# Fitting a minibinder to a helical face of a DUF2225 protein

The site on this DUF2225 domain-containing protein from Flavobacteriales mixes hydrophobic side chains with acidic and basic ones. A binder has to cover the nonpolar surface without stranding the charges around it. All structures and binding effects described here are computed, not measured.

Target sequence: MKPFKNKVFCYDCGRQKMLFETEVKAQTFMRFNNEEIESVNGYAPIRSYFCNVCCGWHLTSKMGEAYISPKTEKILEEYETAKRLKAERKALKLVQEKEKKEILLKIICIAENNIKIMEFSSGSKYAALFDETVTLLEKIKSIKANFKGSNQRKRQIEIKLSLLAEKFRNSRESLM

Starting binder: SLPDMSRDGLRRMSPAAGDELFDRLARAGDVRRLRHVYRVFAADPQSSLLAGLARSAIDRARQ

The two are predicted to dock like this:
Amino acid sequence: MKPFKNKVFCYDCGRQKMLFETEVKAQTFMRFNNEEIESVNGYAPIRSYFCNVCCGWHLTSKMGEAYISPKTEKILEEYETAKRLKAERKALKLVQEKEKKEILLKIICIAENNIKIMEFSSGSKYAALFDETVTLLEKIKSIKANFKGSNQRKRQIEIKLSLLAEKFRNSRESLM
Amino acid sequence: SLPDMSRDGLRRMSPAAGDELFDRLARAGDVRRLRHVYRVFAADPQSSLLAGLARSAIDRARQ
């Protein structure tokens, strides 16, 4: 019978404890040796547990109130971490979508207001507003977001800019 | 006098100056230059408004 070479002093519990590389080895040891241990000591280990200080498995004769194997605990920890990260990514996407819609609404409102002002503008004021509003229309088309009515308002801005350009040309021709 | 009619010259123009150029070319019946201008702006999806105004000017020049 081989002598046990895996006893260590555990600084977590302050006792000499057997140390196993895996839960299966610890369970196998109990399965094969518990009857002998009980006959000698009057009691035997009833479970194995993972010790983070020794980085391995110990045996105990005490029932843990909420025993969860270290393998199961690791799986649960990984699951909770993945769940938290997924929730964080989802929350971030929602914030980003809200921000895009807010920017889009603001720019659409500015363009619509500029068009109203342009209806009564001429010369350099008309030209400046036309240039600004064309730039705003380019930004509006580049933003990948939508809200109720946004596509219709985008189309109306483009149509109204075209009509204003036509009105301005006709106004210049009538002066001839 | 014409502005820089190269691709880079046309893209540097303000939209309002571009619209004025299109109207000038249309009044002169200069369909060849208008087609060039149209092709420059139609190549960029972001300048679709100016491409549309250039196309309208081509139609006016041919009438």

The binder has 63 residues, so every higher number below belongs to the target. It begins with helix 2 against target F130, D131 and R169, and helix 4 against V134, L137 and L161. Each variant is built on the current lead and compared with it.

## S to G at position 56

Glycine here ranks about the same, and the starting design remains the lead. Binder S56, in helix 4, only grazes target R169, and glycine makes no lasting contact, so there seems little to lose.

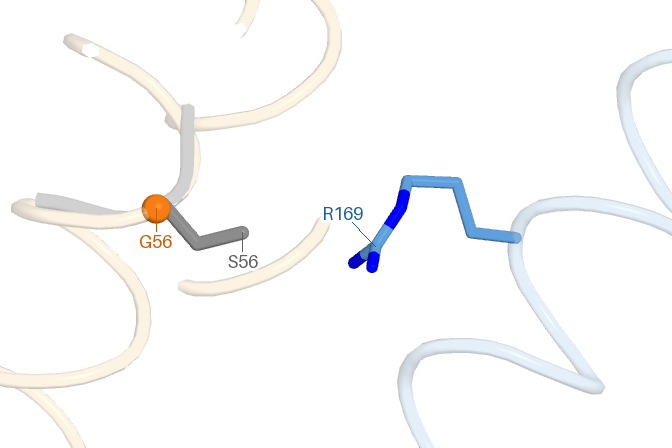
S to G at position 56 near R169, with the old side chain gray, the new one orange and target residues blue, as in all close-ups. Throughout, dashed lines are the polar contacts of just the one model drawn; the description keeps to bonds found in a majority of the models.

## P to A at position 15, D to F at 19, D to S at 44, Q to R at 46

Together these changes rank far worse, and the binder cannot be placed reliably. Loop residues 44 and 46 have little or no target contact in the lead. In helix 2, however, P15 rests against target F130, D131 and V134, and D19 forms a salt bridge with R169. Those are plausible losses, though neither is isolated.

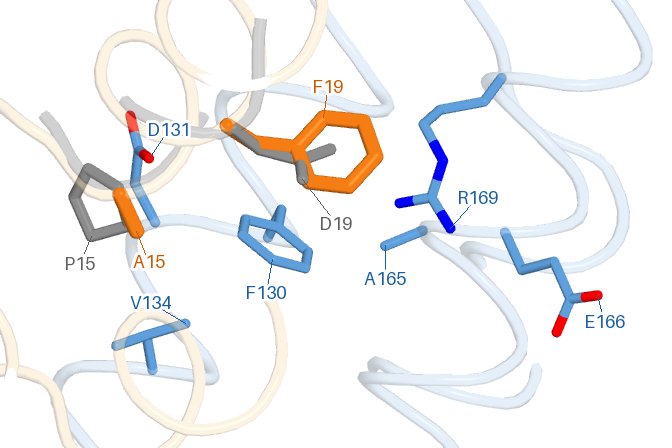
Changes P to A at 15 and D to F at 19, overlaid on the earlier pose near F130, D131, V134 and R169.

## D to Q at position 23

Glutamine is predicted to destabilize the complex greatly, leaving its geometry uncertain. Binder D23, in helix 2, lies against target R169 and near the like-charged E173. Neutralizing it might relieve repulsion, but a short acid apparently suits this arginine-bearing surface better.

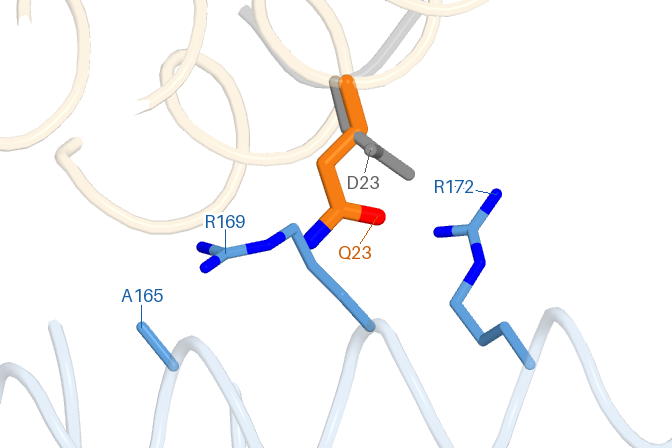
D to Q at position 23, overlaid on the earlier pose near R169 and R172.

## P to R at position 15, A to N at 16, D to A at 19, D to E at 23

The predicted effect is strongly negative, with no dependable binding mode. This variant alters helix 2 all along its face: the nonpolar P15, the A16 that touches target A127, and both acids beside R169. Blame cannot be divided among them.

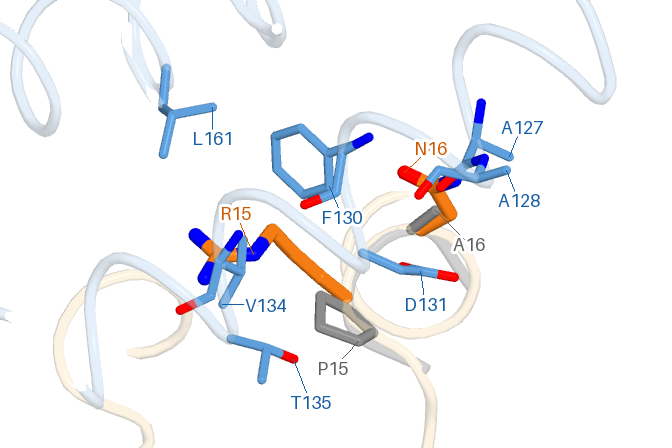
Changes P to R at 15 and A to N at 16, overlaid on the earlier pose near A127, F130, D131 and V134.

## S to Y at position 14, D to V at 19, L to E at 49, S to D at 56

This combination ranks far worse and yields no trustworthy placement. It removes the serine that hydrogen-bonds to target D131 and the acid that pairs with R169. It also puts a charge where binder L49, in helix 4, meets V134, L137 and L161. Burying a carboxylate there is probably costly, but it is only one suspect.

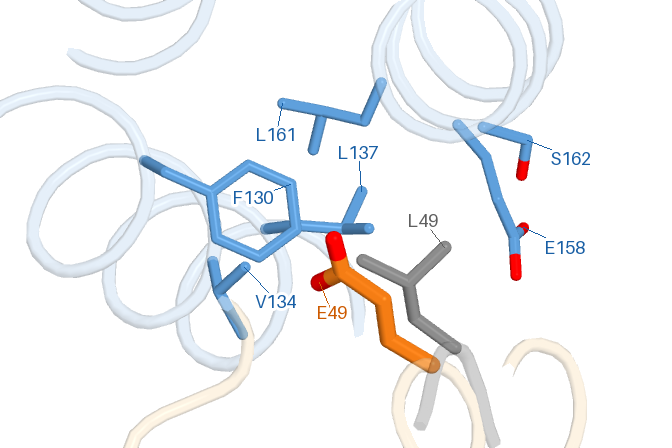
L to E at position 49, overlaid on the earlier pose near V134, L137, E158 and L161.

## D to E at position 23

Glutamate alone ranks worse, and its position on the target is unresolved. The charge that D23 holds beside target R169 is retained, which suggests that side-chain length matters too.

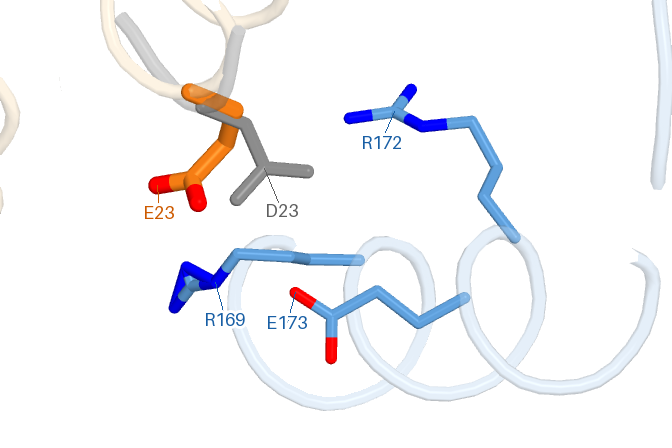
D to E at position 23 near R169, R172 and E173.

## A to F at position 16

Phenylalanine is expected to enhance affinity greatly, and this variant becomes the current lead. Binder A16 touches target A127 and hydrogen-bonds through its backbone to D131. F16 keeps both interactions while reaching Y126, F130 and F168. The ring appears to fill an aromatic recess that a methyl group leaves mostly empty.

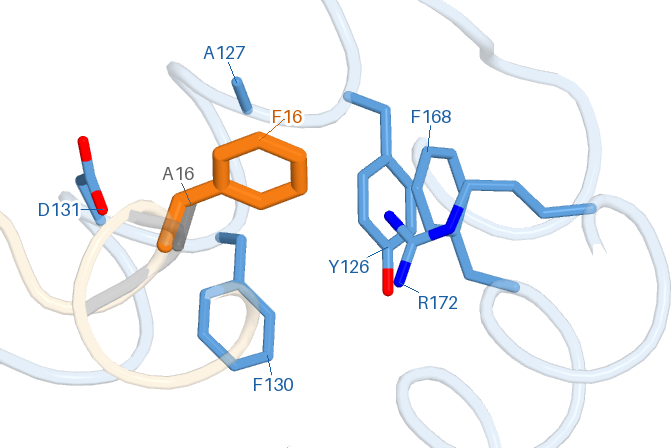
A to F at position 16 among Y126, A127, F130, D131 and F168.

## D to E at position 23, with F16 present

In this background glutamate ranks worse and is not kept. Binder D23 now forms a salt bridge with target R172, whereas E23 pairs with R169 and approaches the like-charged E173. The bridges from binder D19 to R169 and E20 to R172 disappear, although L53 gains contact with A165. The extra methylene seems to disrupt a shared charge network.

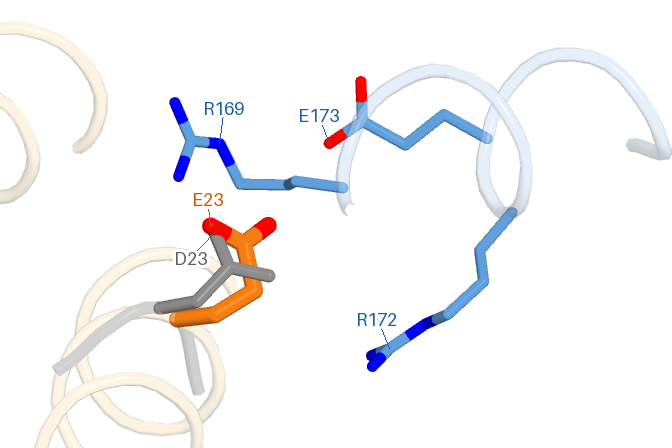
D to E at position 23 beside R169, R172 and E173.

## Q to R at position 46

Arginine has a positive predicted effect and joins F16 in the current lead. Binder Q46, in a loop, just brushes target E138. R46 lies against K141 and S142, and binder L49 gains contact with S162. No new salt bridge appears, so closer packing is the likelier explanation.

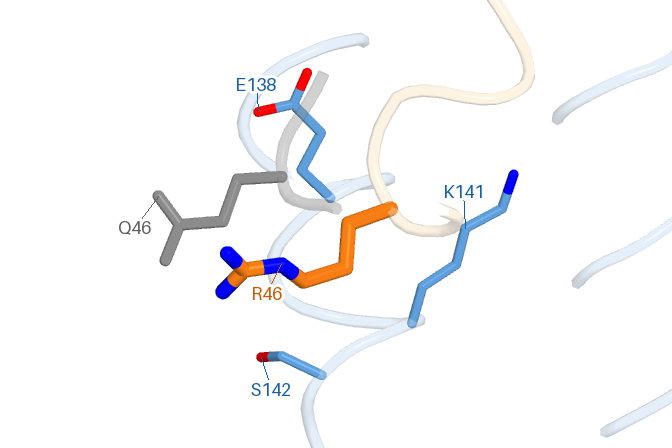
Q to R at position 46 near E138, K141 and S142.

## F to E at position 16

Glutamate is expected to reduce affinity sharply, and no convincing complex emerges. It replaces the ring nestled among target Y126, F130 and F168 with a charge, next to the acidic D131. This supports the idea that the recess favors nonpolar bulk.

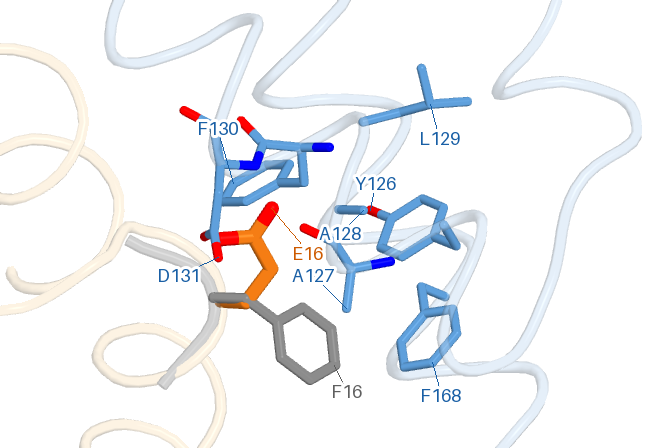
F to E at position 16, overlaid on the earlier pose near Y126, F130, D131 and F168.

## S to R at position 14

Arginine on its own ranks far worse. In the lead, binder S14 sits in the loop before helix 2 and only skims target D131. The variant docks differently, with R14 making a salt bridge to E99 and a backbone hydrogen bond to Q96. These contacts do not explain why the original arrangement is abandoned.

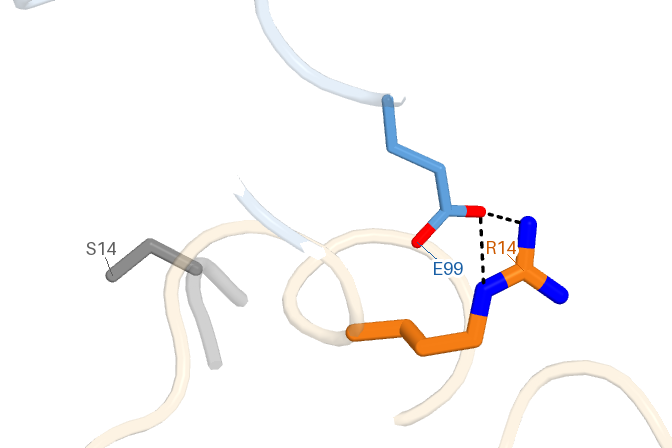
S to R at position 14 near E99, with the old binder overlaid on the new pose.

## S to P at position 14

The predicted effect of proline is strongly negative, and the docking becomes uncertain. The slight contact between S14 and target D131 hardly accounts for that. A second proline directly before binder P15 may constrain the entry into helix 2.

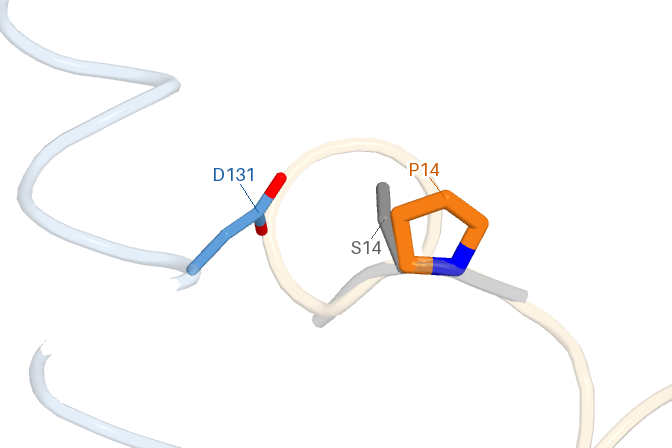
S to P at position 14, overlaid on the earlier pose near D131.

## E to L at position 20, S to I at 48, L to M at 49, R to Y at 60

These changes are predicted to destabilize the complex severely, with no reliable placement. Binder E20 has only marginal contact with target R172, and R60 lies against the like-charged R169. Isoleucine cannot reproduce the side-chain hydrogen bonding available to S48, which bonds to K141 and E158, while methionine reshapes the neighboring hydrophobic contact. Any of these changes could contribute.

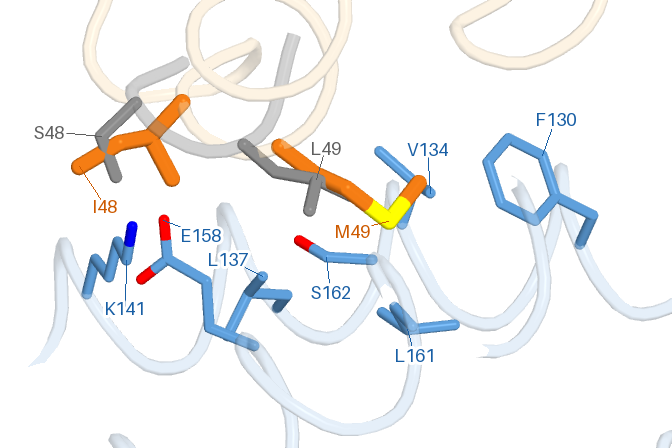
Changes L to M at 49 and S to I at 48, overlaid on the earlier pose near V134, L137, K141, E158 and L161.

## R to P at position 46

Proline ranks far worse. The contacts of R46 with target K141 and S142 vanish, the binder shifts, and its S48 and L49 lose their hydrogen bonds to E158. Proline may distort the loop leading into helix 4.

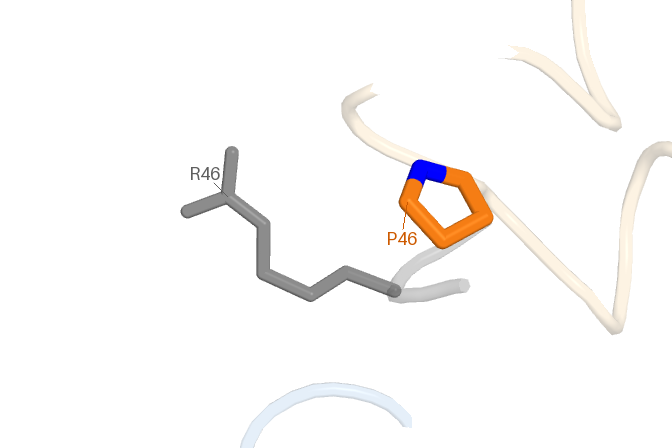
R to P at position 46, with the old binder overlaid on the new pose.

## P to K at position 15, D to G at 23, R to Y at 46, L to H at 53

This set is expected to reduce affinity greatly and gives no settled binding mode. Lysine brings charge to the contact with target F130 and V134, and glycine removes the bridge to R172. The contacts of binder R46 and the more peripheral L53 are altered too, so no single cause stands out.

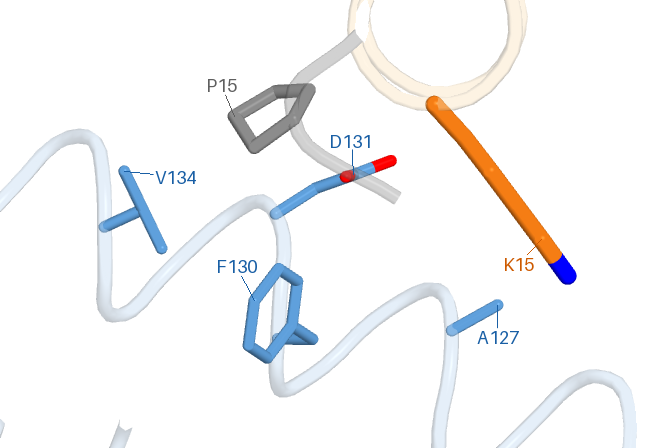
P to K at position 15, overlaid on the earlier pose near F130, D131 and V134.

## S to R at position 14, G to L at 18, R to Q at 46, L to F at 49

The combination is predicted to stabilize the complex and becomes the current lead. Binder R14 now forms a salt bridge with target D131. F49 covers the same V134, L137, E158, L161 and S162 as leucine, while L18, like the glycine it replaces in helix 2, has no persistent target contact. The restored Q46 touches S142.

Binder D19 gains contact with F130 and L50 with V134, and D23 no longer crowds E173, although positions 48 and 49 lose their hydrogen bonds to E158. No one change can take the credit. Since R14 alone ranks far worse, its effect evidently depends on the accompanying changes.

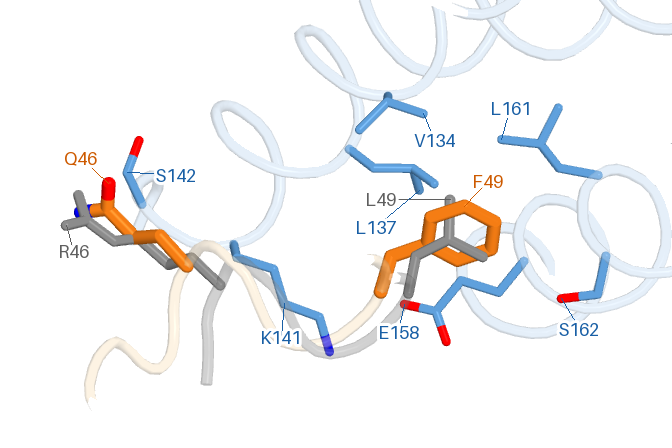
Changes L to F at 49 and R to Q at 46 near V134, L137, S142, E158 and L161.

## R to L at position 14, S to K at 47, L to I at 53, R to E at 60

This variant ranks far worse, cannot be docked with confidence and is set aside. Leucine forfeits the salt bridge to target D131, while binder S47 and L53 have only glancing contacts to lose. Glutamate at 60 might be expected to complement R169, but any such benefit does not rescue the combination.

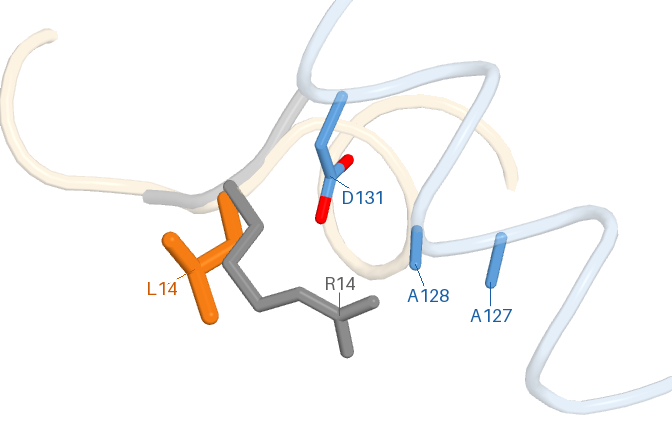
R to L at position 14, overlaid on the earlier pose near A127, A128 and D131.

## What the predictions favor

The best design carries R14, F16, L18 and F49, with position 46 back at glutamine. It ranks far better than the start, and its interface is predicted with confidence.

Final binder: SLPDMSRDGLRRMRPFALDELFDRLARAGDVRRLRHVYRVFAADPQSSFLAGLARSAIDRARQ

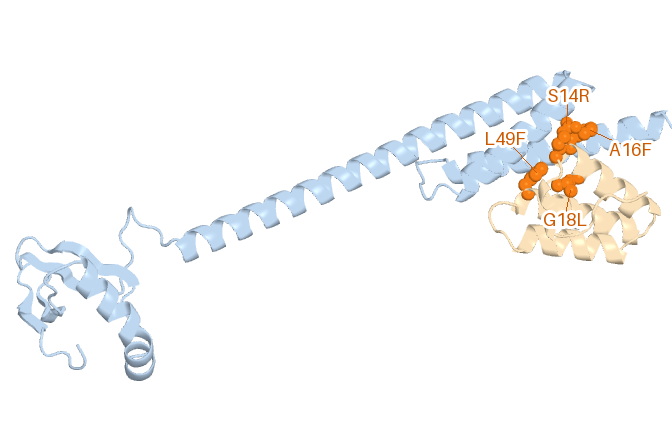
The final complex, target pale blue and binder pale orange, with side chains that differ from the start as orange spheres.

The clearest predicted preference is for an aromatic ring at binder position 16, among target Y126, F130 and F168. Nonpolar P15, F49 and L50 cover the adjoining surface around V134, though their individual contributions are untested.

Around this core, the models favor complementary charges: binder D19 against target R169, E20 and D23 against R172, and R27 against E173. Position 23 does best as the short aspartate. Arginine at 14 can pair with D131, but is favored only in combination, and position 46 accommodates arginine or glutamine.

The predictions argue against an acid at 16, glutamine or glutamate at 23, and proline at loop positions 14 and 46. They also suggest caution about charge at 15 or 49, which appears only in combinations that rank far worse.